Engineer: The target is a bacterial carrier domain-containing protein, and its largely helical site mixes exposed leucines with acidic side chains. How does a nanobody cover the greasy patches without stranding the charges beside them?

The target sequence is: MNERELIAGFIQELINEPVSDHASNLFEQGFLTSLDVLDLLAFLENTFGLEISEEDVDMESFGTIDGLVGLVERKRNLGVRQ

The starting nanobody is: QVQLQESGGGLVQAGGSLRLSCAASGTTFSDYVDGWYRQAPGKQREWVAGITTRGRTRYADFVKGRFTISRDNAKNTVFLQMNSLKPEDTAVYYCNRKIFVEGRILSPWGKGTQVTVSS

Predicted starting complex, target first:
């Protein structure tokens, strides 16, 4: 399982654009809005079996593919949900 | 405040079809993400299909091509059309809605509806 590939694929489907720069903040570029946070949350929880709290949701983490990958890695190291 | 009620489950022969409904109440005008999940005996609940805040649909790999999720915002209802059903689709099906209300994320679940597919 490649977490980065799954996350990148979802983001590209969500915004209907390819994303080659995984450090680019998609909220700042206007590709994502605050309402897209619900879609990202649902995707991450459903795909990786995680619990993501409000405290985990911030623009630095949710706005970049790198940040989302890091969040998933951190949450998996703190607990197992499968 | 938000309540979800599934219906449309039942017993069907393999190859058959069912249409599940999830009626939501208490929701006014918030944007939301809806999903269908299922849980077979002795297994963990798994995601089946979802519809985004913008209305785009996503499906788990095992159901691609056979199931269709849709949403009627005027009726505040989410549907799952299930075609070409297989015995392994036997499970309790749940709907879930994620909403942003008053600065909080809420994720209520329905009570579930049984789907049984005989061979």
């Amino acid at each position: 399982m490649n977490e980065r590939e799954l996350i990148a694929g979802f983001i590209q489907e969500l915004i209907n654009e390819p994303v080659s720069d995984h450090a680019s903040n998609l909220f700042e570029q206007g590709f994502l809005t605050s309402l897209d946070v619900l879609d990202l949350l649902a995707f991450l929880e459903n795909t990786f079996g995680l619990e993501i709290s409000e405290e985990d949701v911030d623009m630095e983490s949710f706005g970049t593919i790198d940040g989302l990958v890091g969040l998933v890695e951190r949450k998996r190291n703190l607990g197992v949900r499968q | 405040q938000v309540q979800l009620q599934e219906s449309g489950g039942g017993l069907v022969q393999a190859g058959g079809s069912l249409r599940l409904s999830c009626a939501a109440s208490g929701t006014t005008f918030s944007d939301y993400v809806d999903g269908w999940y299922r849980q077979a005996p002795g297994k963990q609940r798994e995601w089946v299909a979802g519809i985004t805040t913008r209305g785009r649909t996503r499906y788990a790999d095992f159901v691609k091509g056979r199931f269709t999720i849709s949403r009627d915002n005027a009726k505040n209802t989410v549907f799952l059309q299930m075609n070409s059903l297989k015995p392994e689709d036997t499970a309790v099906y749940y709907c879930n809605r994620k909403i942003f209300v008053e600065g909080r994320i809420l994720s209520p679940w329905g009570k579930g509806t049984q789907v049984t597919v005989s061979s």

Analyst: It needs nonpolar packing with polar partners close by. Every structure and binding effect discussed here is predicted by computation, not measured. Numbering is sequential along each chain, with no antibody scheme. Changes are always in the binder, and each design is compared with the reference, the best one so far.

Engineer: What do V33->K and F100->M do together?

Analyst: They are predicted to be very harmful. V33 in CDR1 rests on target L38 and D39, and F100 in CDR3 also covers L38. The variant has no reliable placement. Disturbing the nonpolar cover of that leucine may be the cause, though the changes cannot be separated.

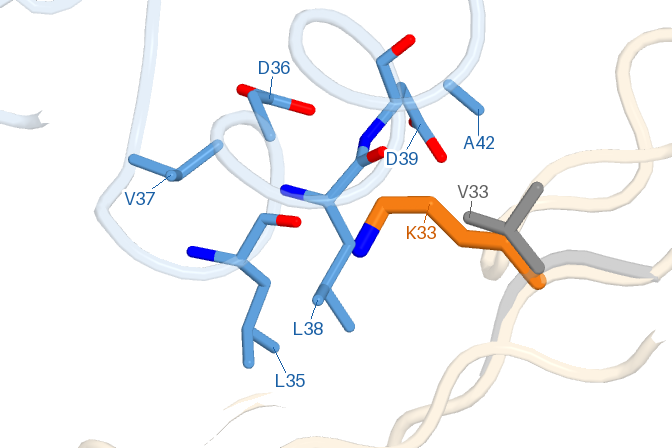
V33->K overlaid on the reference pose near target L38 and D39, with the old side chain gray, the new one orange and target residues blue. Throughout, dashed lines are the polar contacts of just the one model drawn; the text follows the consensus of the predictions, so the two can differ.

Engineer: How about I99->L with L106->I, both in CDR3?

Analyst: Predicted binding is stronger, and this becomes the reference. Residue 99 only grazes target L38 in either form, and 106 has no lasting contact. Moving the side-chain branches may adjust the loop's shape, but the contacts offer no explanation.

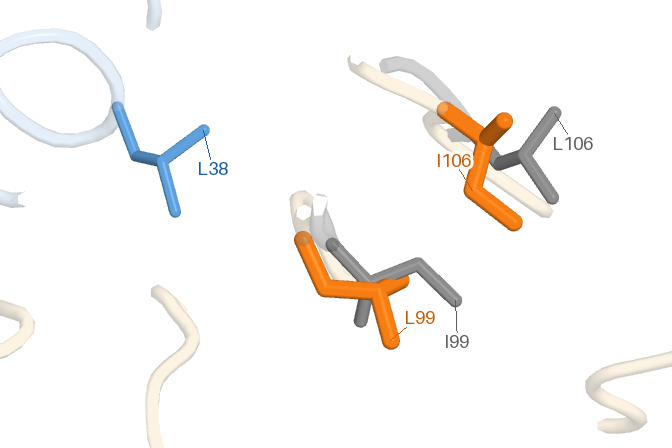
I99->L and L106->I, with target L38.

Engineer: And D31->N in CDR1?

Analyst: That is computed to be unfavorable. The neutral amide lies against target L35 just as the acid does, but a backbone hydrogen bond between binder I105 and target E54 disappears, suggesting an indirect cost.

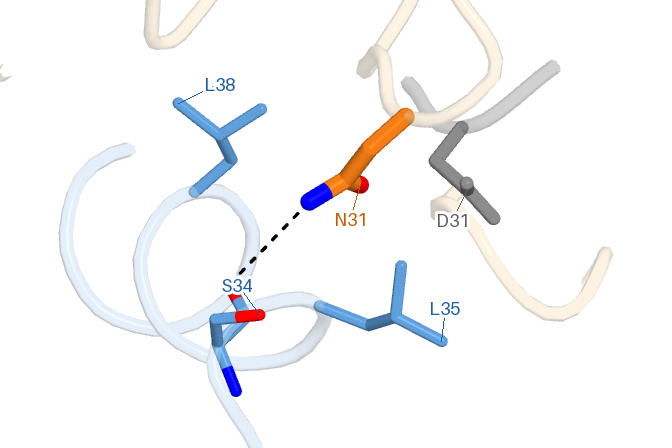
D31->N beside target S34, L35 and L38.

Engineer: Suppose D31->N comes with L99->I.

Analyst: Predicted binding is far weaker. Their reference contacts are with target L35 and, faintly, L38, but no dependable pose remains. Since D31->N alone costs less, isoleucine at 99 appears to deepen the loss.

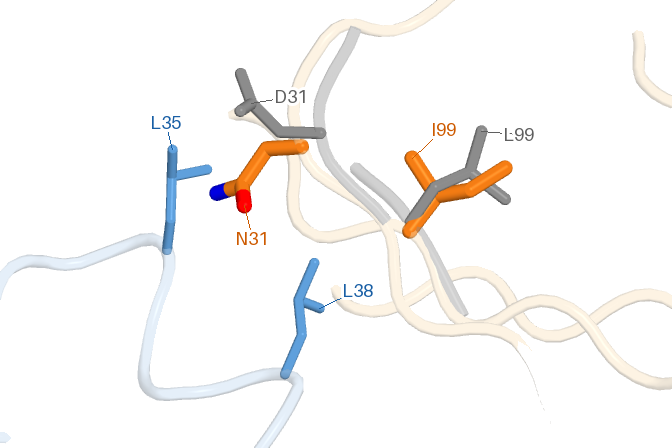
D31->N and L99->I overlaid on the reference pose, with target L35 and L38.

Engineer: What about T53->I in CDR2, plus L99->I?

Analyst: The pair is predicted to be very harmful, and the binder's position becomes uncertain. T53 touches target L38 and D39, hydrogen bonding to D39 through both backbone and side chain. Isoleucine lacks the hydroxyl, which could leave that carboxylate short of a partner, but L99->I may share the blame.

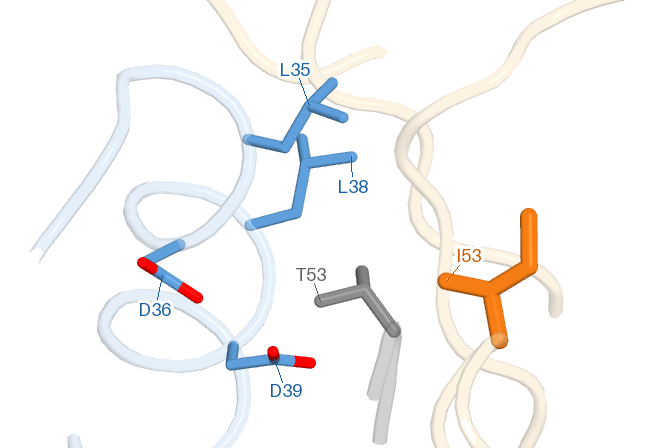
T53->I overlaid on the reference pose, near target L38 and D39.

Engineer: Take D31->N and L99->I, and add S107->T in CDR3.

Analyst: This is computed to be strongly unfavorable. S107 makes no regular contact with the target, and giving it a methyl group does not restore the pose lost with the other two changes.

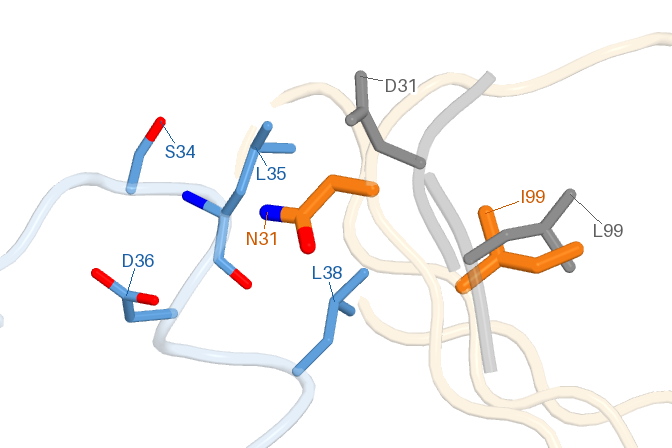
D31->N and L99->I overlaid on the reference pose, near target L35, D36 and L38.

Engineer: What does R58->L do in CDR2?

Analyst: It weakens predicted binding. R58 lies against target F10 and forms a salt bridge with E13. Leucine cannot pair with the acid, which may explain why this design has no trustworthy pose.

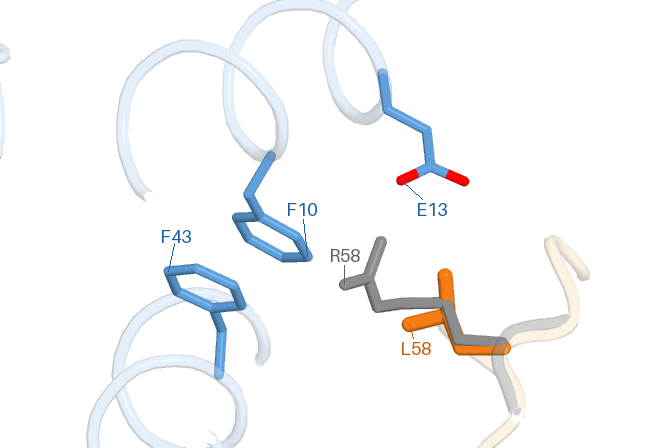
R58->L overlaid on the reference pose, with target F10, E13 and F43.

Engineer: And R54->K in CDR2 with I105->P in CDR3?

Analyst: Predicted binding becomes much weaker, with no settled pose. R54 touches target L14, hydrogen bonds to the F31 backbone and pairs with D36. Lysine keeps the charge but lacks arginine's broad hydrogen-bonding head. I105 covers target L38 and L41 and bonds to E54 through its backbone, where proline has no amide hydrogen. Either loss could matter.

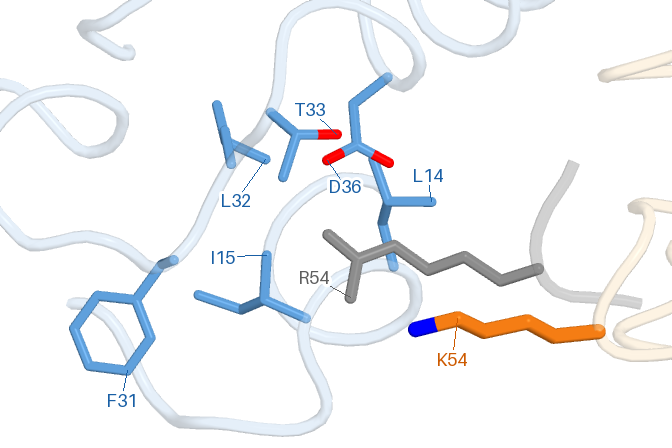
R54->K overlaid on the reference pose, near target L14, F31 and D36.

Engineer: How do D31->N, R58->Q and L99->I fare?

Analyst: They are predicted to be very harmful. Glutamine cannot keep the salt bridge to target E13, but the other two changes already unsettle the pose without it, so this says little about position 58.

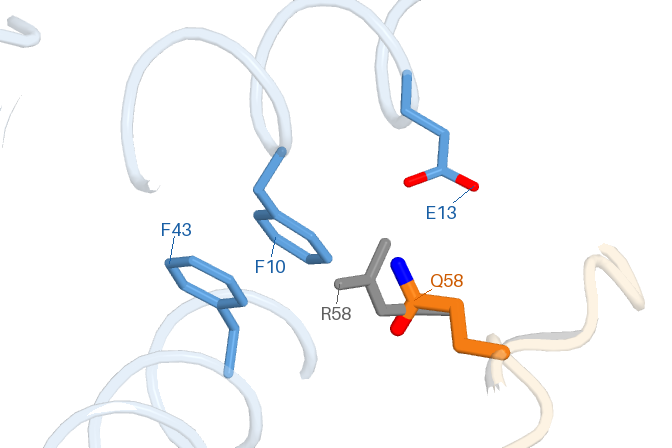
R58->Q overlaid on the reference pose, with target F10, E13 and F43.

Engineer: What about D31->S and R54->A?

Analyst: Together they are computed to be strongly unfavorable, leaving the placement unclear. Serine offers target L35 less surface, and alanine cannot reach for the F31 backbone or pair with D36. Losing arginine is a plausible cause, though it is not isolated.

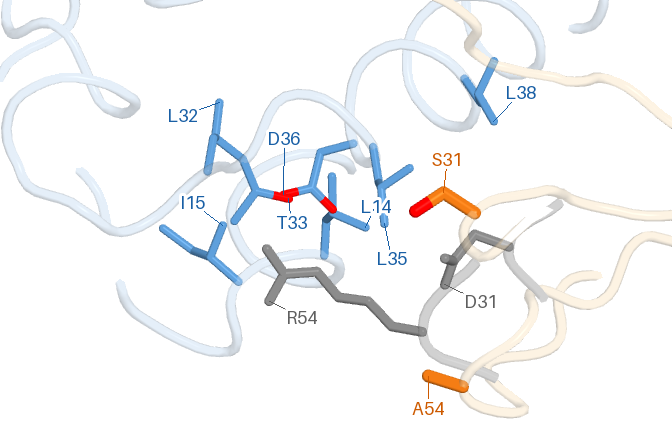
R54->A and D31->S overlaid on the reference pose, near target L14, L35 and D36.

Engineer: And T57->S in CDR2?

Analyst: Predicted binding is far weaker, and no reliable pose emerges. T57 has no consistent target contact, so the interface does not explain this. Its methyl group may help support the loop.

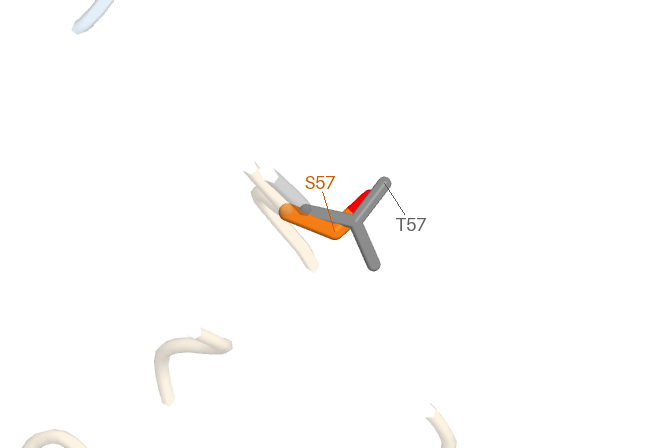
T57->S overlaid on the reference pose, with no target residue close enough to draw.

Engineer: What happens with F100->W and R104->G in CDR3?

Analyst: That design is computed to be very unfavorable and cannot be placed with confidence. F100 spans target L35 and L38, where tryptophan may be too bulky. Glycine removes R104's salt bridge to target E54 and could loosen the loop. The two effects remain entangled.

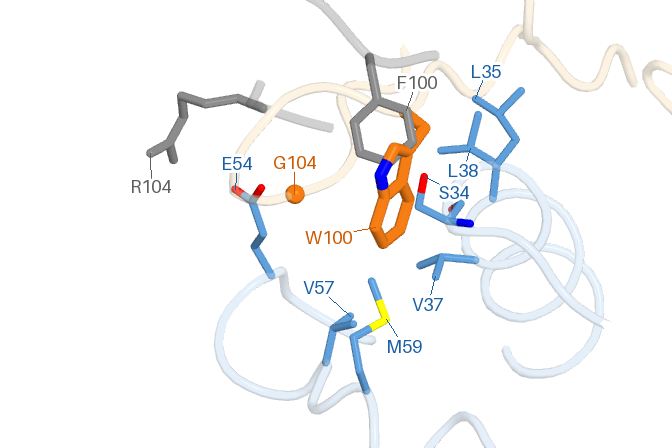
F100->W and R104->G overlaid on the reference pose, near target L35, L38 and E54.

Engineer: What about L99->N alone?

Analyst: It is predicted to be very harmful, with no dependable pose. Leucine here only brushes target L38, so I infer that a nonpolar side chain matters mainly for organizing CDR3.

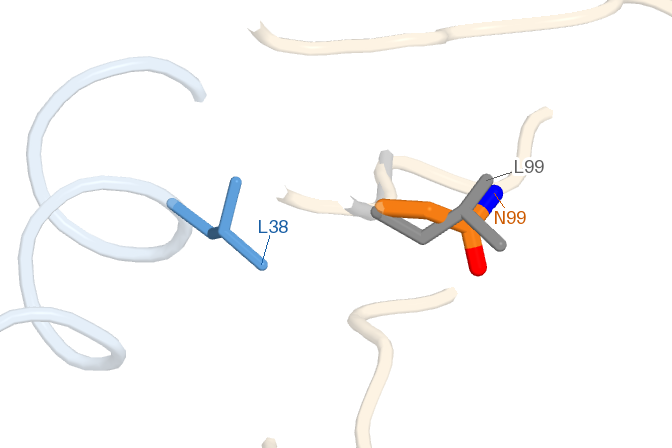
L99->N overlaid on the reference pose, with target L38.

Engineer: Now combine D31->N, T57->L and S107->T.

Analyst: The combination is predicted to be helpful, and all three carry into the new reference. Residue 31 stays against target L35, while 57 and 107 still make no steady contact. D31->N alone weakens predicted binding, so its companions apparently matter. Nonpolar bulk at 57 would fit the serine result, but no design isolates T57->L.

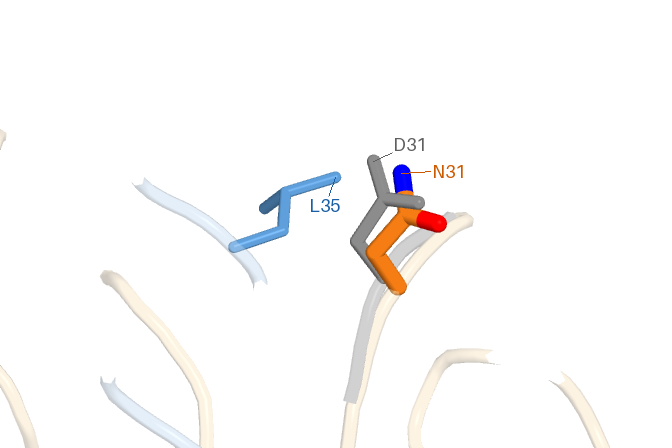
D31->N beside target L35.

Engineer: What does R58->L do on this background?

Analyst: Here it is predicted to be harmless, with no clear gain, and the reference stays. The binder shifts: leucine meets target A42 and N46, whereas arginine engages F10 and E13. Framework Y37 leaves target N46 for E45 and E51, and binder V33 loses target D39. The new contacts seem to offset the lost ones.

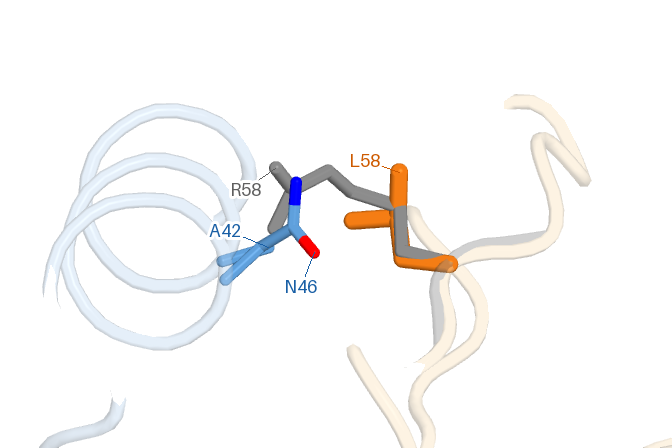
R58->L with the old binder overlaid on the new pose, beside target A42 and N46.

Engineer: And R56->H in CDR2?

Analyst: Predicted binding is stronger, so H56 joins the reference. Arginine lies against target E13 without a salt bridge, while histidine sits on L14. A compact, mostly neutral ring may suit that leucine better than a long charged chain does.

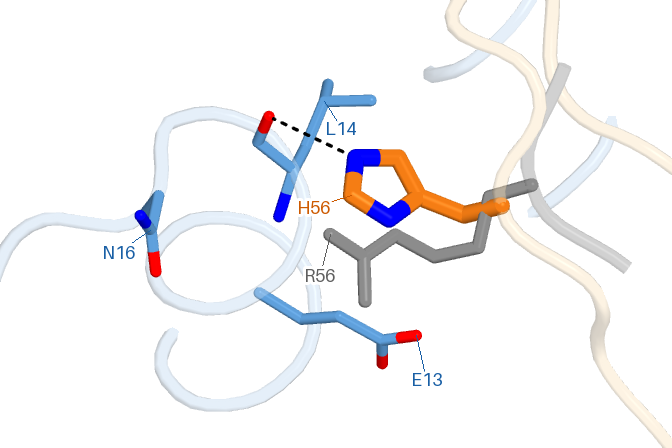
R56->H near target E13, L14 and N16.

Engineer: How does L99->I fare by itself?

Analyst: It is computed to be unfavorable. Both residues merely skim target L38, but binder K98 loses its packing against that leucine. Branching nearer the backbone may nudge the neighboring residue in this setting.

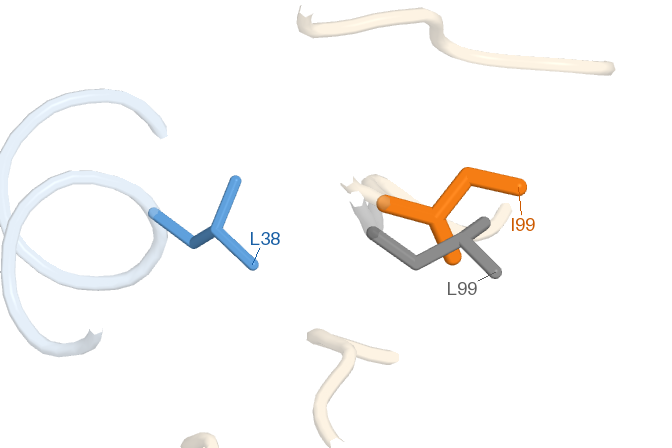
L99->I beside target L38.

Engineer: And L99->I together with Y32->A in CDR1?

Analyst: This pair is computed to be favorable and becomes the reference. Y32 only grazes target L38, alanine has no stable contact, and 99 keeps its faint one. Because L99->I alone weakens predicted binding, Y32->A makes the difference alongside isoleucine. Removing the ring may give the loops room, and binder K98 again touches target L38.

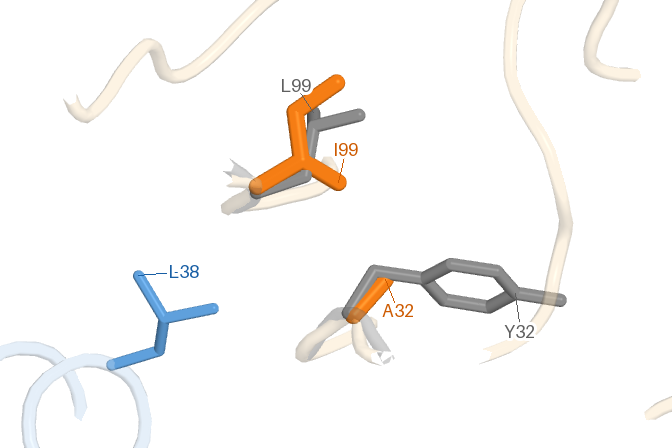
L99->I and Y32->A, with target L38.

Engineer: What about V101->Y in CDR3?

Analyst: Predicted binding is essentially unchanged, so valine stays. Neither side chain engages the target consistently, and added packing between binder I105 and target E54 brings no clear benefit.

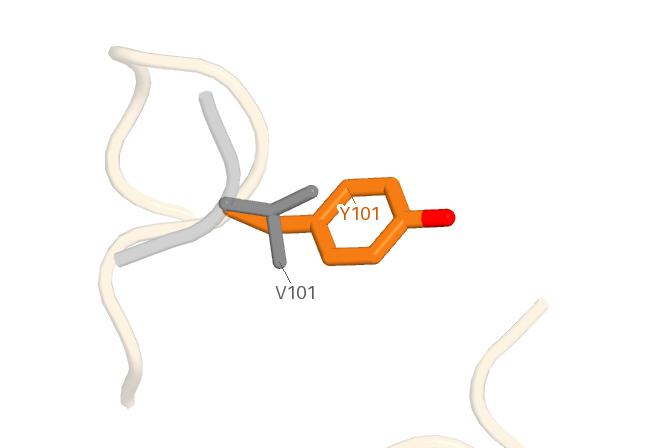
V101->Y, with no target residue close enough to draw.

Engineer: Which design comes out best overall?

Analyst: The one carrying D31->N, Y32->A, R56->H, T57->L, L106->I and S107->T, with 99 back at isoleucine. Its predicted binding is far stronger than the starting design's, and its modelled interface is confident.

Its sequence is: QVQLQESGGGLVQAGGSLRLSCAASGTTFSNAVDGWYRQAPGKQREWVAGITTRGHLRYADFVKGRFTISRDNAKNTVFLQMNSLKPEDTAVYYCNRKIFVEGRIITPWGKGTQVTVSS

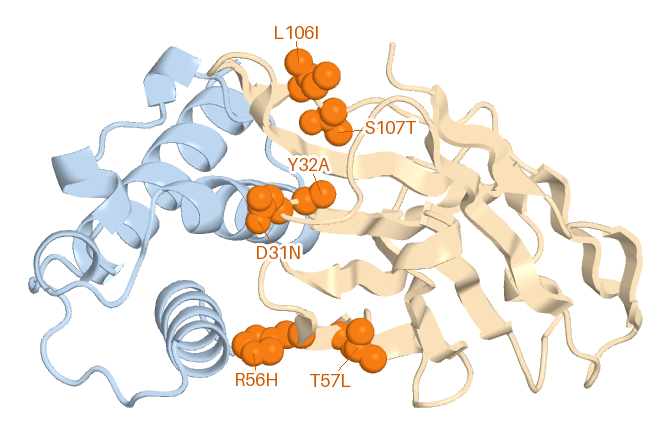
The whole final complex, with the target pale blue, the binder pale orange and side chains that differ from the start as orange spheres.

Engineer: So what does this target want from a binder?

Analyst: The predictions favor nonpolar cover from binder V33, F100 and I105 over the target patch of L35, L38 and L41, with polar partners around it. Binder T53 hydrogen bonds to target D39, R54 pairs with D36 and reaches the L14 and F31 backbones, and K98 pairs with E45. Framework Y37 and W47 meet target N46. Histidine is favored at 56, against target L14. Arginine at 58 suits target F10 and E13, although leucine is tolerated on one background with a shifted pose.

The predictions also favor attention to residues that hardly touch the target: leucine or isoleucine at 99, with alanine at 32 accompanying isoleucine, and threonine or leucine at 57. They argue against asparagine at 99, serine at 57, and the combinations that replace V33, T53, R54, F100, R104 or I105, though those leave individual blame unresolved. Changes at 31 and 99 are best judged together with the rest of the binder.